Scientist: A tryptophan sits amid the strands of this site on RsfS, the bacterial ribosomal silencing factor. The target sequence is: MNSTDLAHRISDIIFTKKGFNVLAIDLRNLVSFTDYFVICSADSDTQVKAIADQVDKVLSDEGIKCWHKEGLRALSWVLLDYVDVVVHIFKKESRDFYNLEKLWGDAPSEKMKDPLEKTAVKAK

The starting antibody Fv, numbered sequentially along each chain, is: VH: QVQLQQWGAGLLKPSETLSLTCAVYGGSFSNYLWSWIRQPPGKGLEWIGEINDKGGTIYNPSLKSRVTMSVDTSKNQFSLKVSSVTAADTAVYFCARGDGWTLNIDVWGKGTTVTVSS VL: QSVLTQPPSASGTPGQRVSISCSGSSSKFEEHYVWWYQQLPGTAPKLLIFYNNKRPSGVPDRFSGSKSGTSASLAISGLRSEDEADYYCAAHDLDSLEWVFGTGTKVTVL

This is the structural model for those sequences.
Amino acid sequence: MNSTDLAHRISDIIFTKKGFNVLAIDLRNLVSFTDYFVICSADSDTQVKAIADQVDKVLSDEGIKCWHKEGLRALSWVLLDYVDVVVHIFKKESRDFYNLEKLWGDAPSEKMKDPLEKTAVKAK
Amino acid sequence: QVQLQQWGAGLLKPSETLSLTCAVYGGSFSNYLWSWIRQPPGKGLEWIGEINDKGGTIYNPSLKSRVTMSVDTSKNQFSLKVSSVTAADTAVYFCARGDGWTLNIDVWGKGTTVTVSS
Amino acid sequence: QSVLTQPPSASGTPGQRVSISCSGSSSKFEEHYVWWYQQLPGTAPKLLIFYNNKRPSGVPDRFSGSKSGTSASLAISGLRSEDEADYYCAAHDLDSLEWVFGTGTKVTVL
């Protein structure tokens, strides 16, 4: 599985736990330490944990091991490092503080959509 | 080439308020975190806190009761105040830029020496 | 609050390899990425290493970092006289959102 496929796979998993504002940021031409950030928001520390646990469990079951985990005590910002993809799971207040959405002007980025909602266009 | 220029009063008496300002040149003020870090003479580095371009702050808990940081986005500046100073606040004070993506503190000012008389 | 402990000094002759350790006082250090900074005499710190072993653009590959559980290390291979400086490890805690710097190591080139 290449880093692009992994980033999209992680995004799909995040949506199964109702993560929102999911963003895949392509860093392959900007930095050497990873290929993608996948960033999402959650409304509560319980939801942050649910997203983190699901990403870890699903990818582990697929033979993809998390290399580094951090932030699992306070659950305001959880980082899951899969080497080629680094996952950032934020309570939305912490995401607002770090202002990550303004950083994507210099990197190609993709606002991800829930696969189930792609067929339900009139949710508004 | 981002550059940080810092200034403020370098000699204080006990109980006074330390006030320092840092100006950002040659780069964007937005989309970064702005930090103050200090270094007592002959000692290591101590992180004081950080502020975003909207004025949100995170402070070192050991200093939080005495520290206030602020931003002036119209001037691309951020500032530090430390109230009720003592000799323990004698240090070189650095302003620095933090990358919100990596957290790297990657650009530093040249430092301002602050001495609190005994 | 965590303390990051470093040896107070290290030395070598030009061309040698010098290593500097960094250890945390709590088990949380095992969960942290480590940064390394170089501070040349009379100057501000400069970032050498982030995320345990990554180099920013412009840092020579003779500087390398590693981390194993409770201990991190900075190595300087091919030691040069301009490497005489203070070196600090640092960590950022995603739970407390705080930075902590190590006690510092003075590297002397003999």

How are changes judged?

Colleague: All structures and outcomes are computed, not measured in a lab. Each design is compared with the baseline, the best one so far.

Scientist: Is heavy-chain Leu103Ser tolerated without loss of affinity?

Colleague: Yes, predicted affinity even improves, making this the baseline. In CDR-H3, leucine rests against target Trp77, which serine hardly reaches. Heavy-chain Trp101 gains contact with target Glu101, and light-chain His32 replaces light-chain Leu94 in hydrogen bonding to target Glu70. The smaller residue may let neighbouring loops settle.

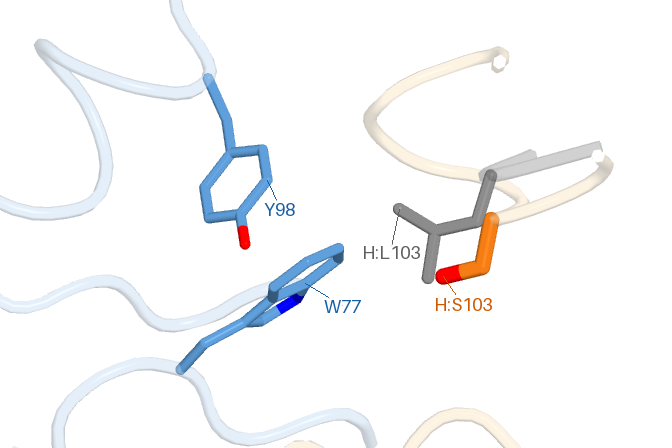
Heavy-chain Leu103Ser, with the old side chain gray, the new one orange, and target Trp77 and Tyr98 blue. Only one of the repeated predictions is pictured each time, with dashes for its possible hydrogen bonds; some don't hold up in repeat predictions, and the text doesn't count them.

Scientist: Does light-chain Glu31Asp/Tyr33Phe bind more tightly or more loosely than the baseline?

Colleague: More loosely, by prediction. In CDR-L1, Asp31 keeps the salt bridge to target Arg73. Phenylalanine keeps the packing and adds backbone hydrogen bonds, but lacks the hydroxyl that bonds to target Asp81. That loss is the likelier cause.

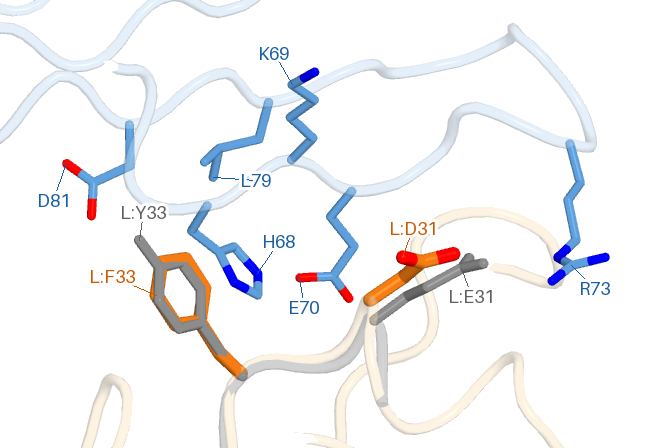
Light-chain Glu31Asp/Tyr33Phe beside target His68, Arg73 and Asp81.

Scientist: Would heavy-chain Thr102Gly with light-chain Leu97Glu strengthen the grip?

Colleague: Yes, modelled binding strengthens, and both enter the baseline. Glycine gives up threonine's contact with target Phe33, which heavy-chain Trp101 picks up while shedding others. In CDR-L3, glutamate hydrogen bonds to target Tyr98, which leucine only grazes. Either change could be responsible.

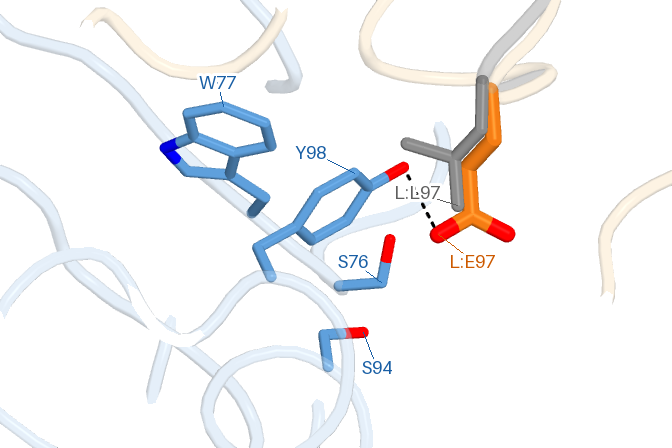
Light-chain Leu97Glu near target Trp77 and Tyr98.

Scientist: True or false: light-chain Lys28Asp would boost affinity.

Colleague: False; predicted affinity stays level, and the baseline stands. This CDR-L1 lysine lies against target Arg73, and aspartate adds a salt bridge there. Pairing the charges may merely repay the cost of displacing their water.

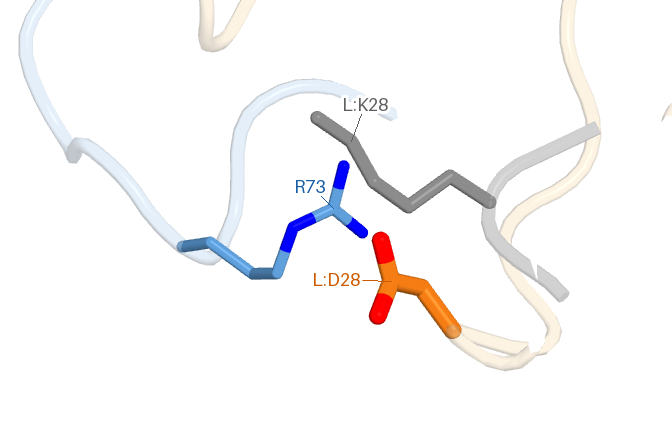
Light-chain Lys28Asp beside target Arg73, with the old binder laid onto the new pose.

Scientist: Does heavy-chain Gly56Ser improve affinity?

Colleague: No, computed affinity is steady, so glycine stays. Serine brings this CDR-H2 position from the fringe of target Phe97 into contact, with no evident benefit.

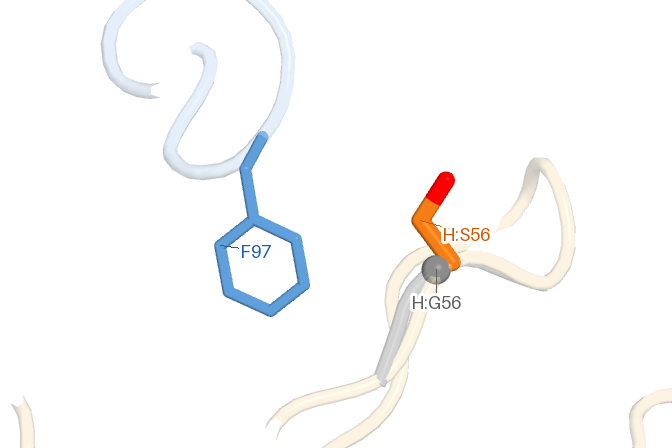
Heavy-chain Gly56Ser beside target Phe97.

Scientist: Is light-chain Tyr33Ile/Leu94Tyr harmful or helpful?

Colleague: Harmful, the prediction suggests. In CDR-L3, Tyr94 covers target Glu70, Trp77 and Leu79, as leucine does. Isoleucine loses the hydrogen bond to target Asp81, although light-chain Tyr51 gains one, and light-chain Glu31 loses its salt bridge. Removing Tyr33 is again suspect, but not isolated.

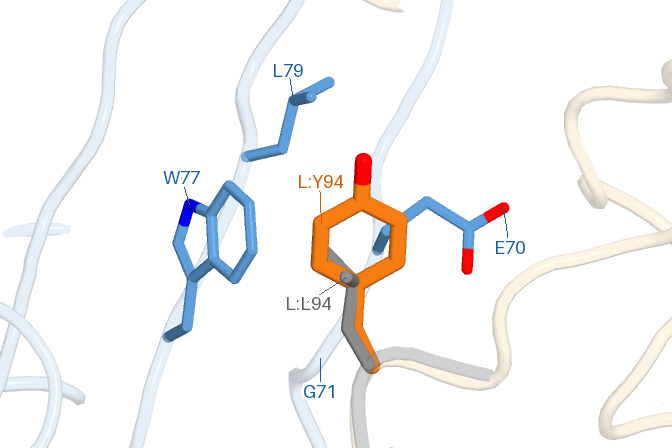
Light-chain Leu94Tyr among target Glu70, Trp77 and Leu79.

Scientist: Can the binder take light-chain His32Phe/Tyr51Leu without losing affinity?

Colleague: Yes, and predicted affinity rises, so both are carried forward. Phenylalanine gives up histidine's hydrogen bond to target Glu70. In CDR-L2, leucine meets target Phe33, whereas tyrosine has no stable partner. Heavy-chain Trp101 also reaches target Trp77. Better hydrophobic packing plausibly outweighs the lost bond.

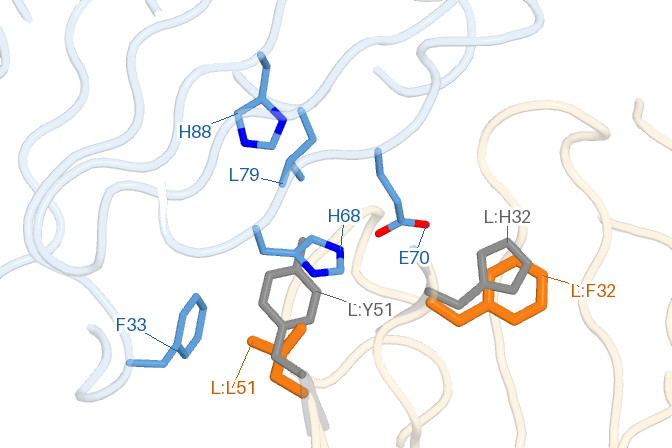
Light-chain His32Phe/Tyr51Leu with target Phe33, His68 and Glu70.

Scientist: Is binding tighter or looser with heavy-chain Lys54Asn and light-chain Asp95Leu?

Colleague: Far looser, by prediction, and no reliable pose emerges. In the baseline, that lysine only brushes target Asn99, while the CDR-L3 aspartate hydrogen bonds to the backbone of target Arg73 and Ala74. Leucine's side chain cannot do that, which may explain the drop.

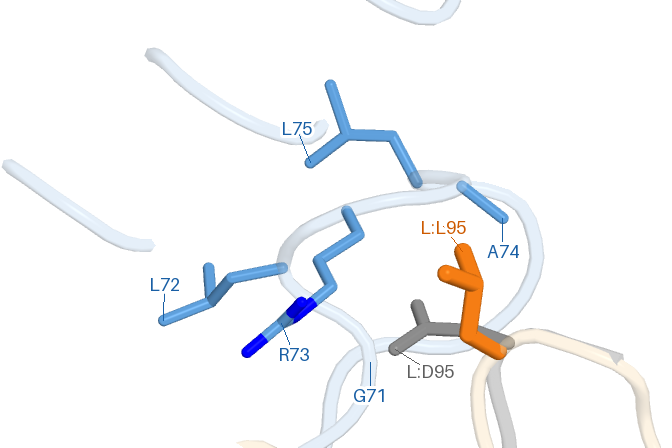
Light-chain Asp95Leu laid onto the earlier design's pose, near target Gly71, Arg73 and Ala74.

Scientist: Would heavy-chain Gly56Val with light-chain Asp95Leu strengthen the grip?

Colleague: No, the modelled grip weakens greatly. The placement is again too uncertain to read new contacts. Valine replaces a glycine at the edge of target Phe97, but the shared Asp95Leu points to losing aspartate's hold on the target loop.

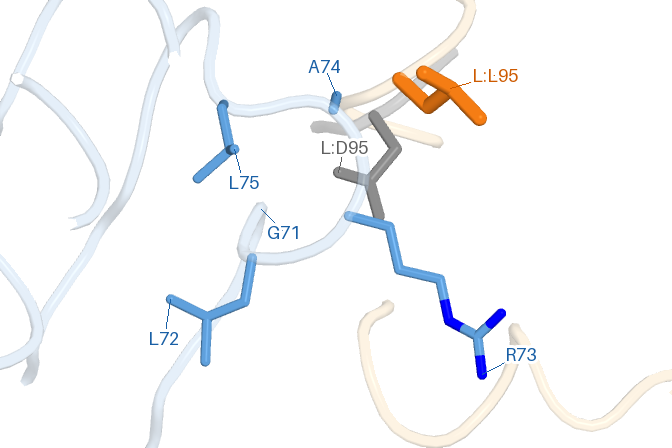
Light-chain Asp95Leu beside target Gly71 through Leu75.

Scientist: True or false: light-chain Phe32His/His92Leu would raise affinity.

Colleague: False; expected affinity is level, so neither is kept. His32 regains its bond to target Glu70, while position 92 in CDR-L3 trades target Tyr98 for Trp77. Heavy-chain contacts shift too, with Asp53 gaining a salt bridge to target Lys102 and Asn31 losing packing. These exchanges may cancel.

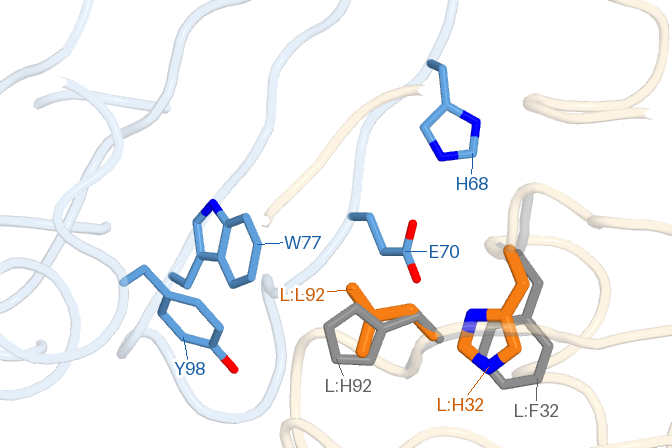
Light-chain Phe32His/His92Leu with target Glu70, Trp77 and Tyr98.

Scientist: Does heavy-chain Lys54Asn with light-chain Glu31Asp improve affinity?

Colleague: No, predicted affinity holds steady, as does the baseline. Asparagine loses lysine's faint contact, while aspartate preserves glutamate's bonds to target His68 and Arg73. Light-chain Asp95 gains a salt bridge to that arginine, and light-chain Glu97 loses its bond to target Tyr98. This tolerance further implicates light-chain Tyr33Phe and Asp95Leu in the earlier losses.

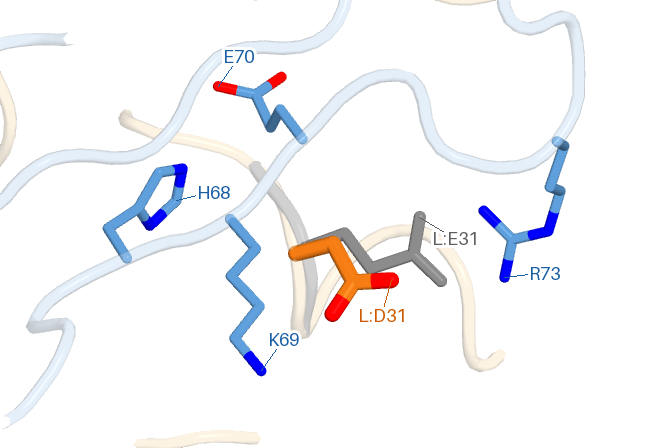
Light-chain Glu31Asp near target His68 and Arg73.

Scientist: Is heavy-chain Asn31Glu/Ile58Gly helpful or harmful?

Colleague: Harmful, apparently, in the prediction. In CDR-H1, glutamate still lies against target Lys102 and Leu103 but loses asparagine's hydrogen bond to target Asn99. In CDR-H2, glycine removes most of isoleucine's contact with target Phe97. Either loss could matter.

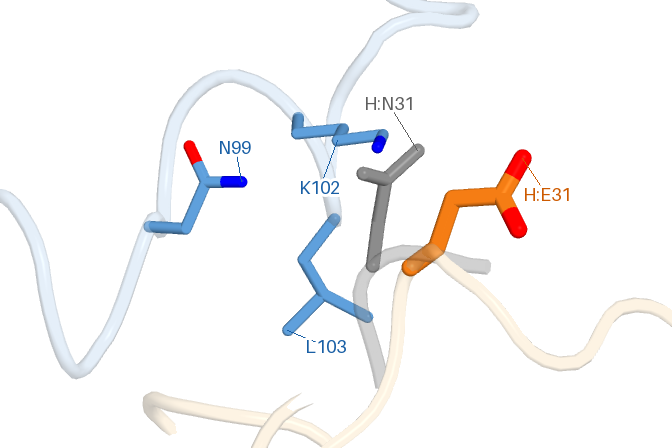
Heavy-chain Asn31Glu with target Asn99, Lys102 and Leu103.

Scientist: Is light-chain Phe32Leu/His92Phe tolerated?

Colleague: Yes, with computed affinity about unchanged, so the baseline stays. Leucine, like phenylalanine, only skims target His68 and Glu70, and either ring at light-chain 92 leans on target Tyr98. Similar contacts fit a similar outcome.

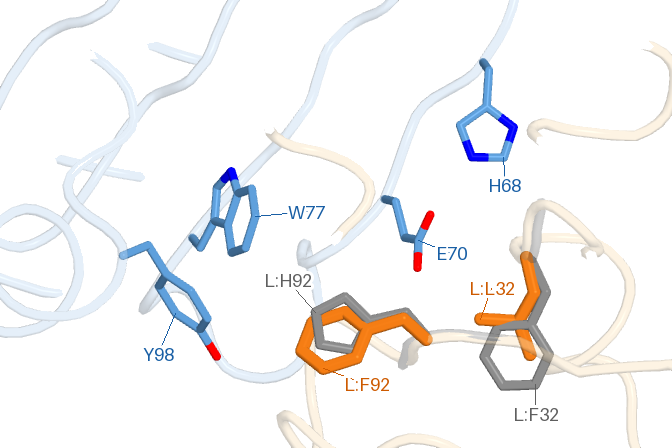
Light-chain Phe32Leu/His92Phe near target His68, Glu70 and Tyr98.

Scientist: Does heavy-chain Gly56Trp with light-chain Tyr33His tighten or loosen binding?

Colleague: It loosens predicted binding. Tryptophan adds packing against target Asp96 and Phe97, while histidine bonds to target Glu70 instead of Asp81. The added bulk could contribute, but every design replacing light-chain Tyr33 loses that position's bond to Asp81 and fares worse.

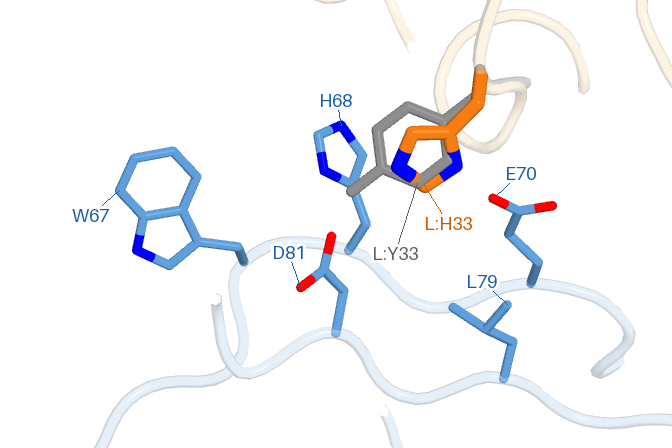
Light-chain Tyr33His among target His68, Glu70 and Asp81.

Scientist: Would heavy-chain Trp101Glu with light-chain Asp95Glu strengthen the grip?

Colleague: No, the predicted grip is far weaker. Tryptophan nestles among target Phe33, Phe37, Trp77, Leu79, Val86 and His88, whereas glutamate scarcely reaches Phe33. Light-chain Glu95 keeps aspartate's bonds to the target backbone, so vacating that largely hydrophobic patch is the likelier cause.

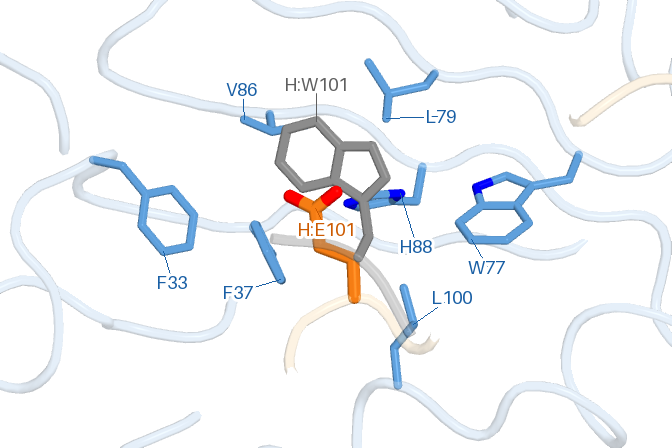
Heavy-chain Trp101Glu with target Phe33, Phe37, Trp77, Leu79, Val86 and His88.

Scientist: Which design is best overall?

Colleague: The one combining heavy-chain Thr102Gly/Leu103Ser with light-chain His32Phe/Tyr51Leu/Leu97Glu. Its predicted binding is far better than the starting design's, and its interface is confidently modelled. Its sequence is: VH: QVQLQQWGAGLLKPSETLSLTCAVYGGSFSNYLWSWIRQPPGKGLEWIGEINDKGGTIYNPSLKSRVTMSVDTSKNQFSLKVSSVTAADTAVYFCARGDGWGSNIDVWGKGTTVTVSS VL: QSVLTQPPSASGTPGQRVSISCSGSSSKFEEFYVWWYQQLPGTAPKLLIFLNNKRPSGVPDRFSGSKSGTSASLAISGLRSEDEADYYCAAHDLDSEEWVFGTGTKVTVL

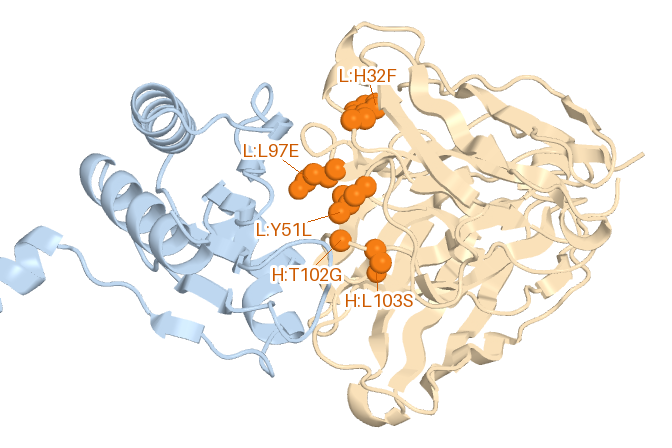
The final complex, target pale blue and binder pale orange, with side chains that differ from the start as orange spheres.

Scientist: What does this target want from a binder?

Colleague: The predictions favor a large aromatic, heavy-chain Trp101, against the hydrophobic patch around target Trp77, followed by small residues at heavy-chain 102 and 103. They also favor polar anchors: light-chain Asp95 for the backbone of target Arg73 and Ala74, and light-chain Tyr33 for target Asp81. Around these, they support keeping heavy-chain Asn31 by target Asn99, heavy-chain Ile58 on target Phe97, and light-chain Leu51 on target Phe33. Most of this is inferred from paired changes.

Extra contact at light-chain 28 or heavy-chain 56 brings no predicted gain. The changes to avoid appear to be a charge in place of heavy-chain Trp101, a hydrophobic residue in place of light-chain Asp95, and the loss of light-chain Tyr33's hydroxyl.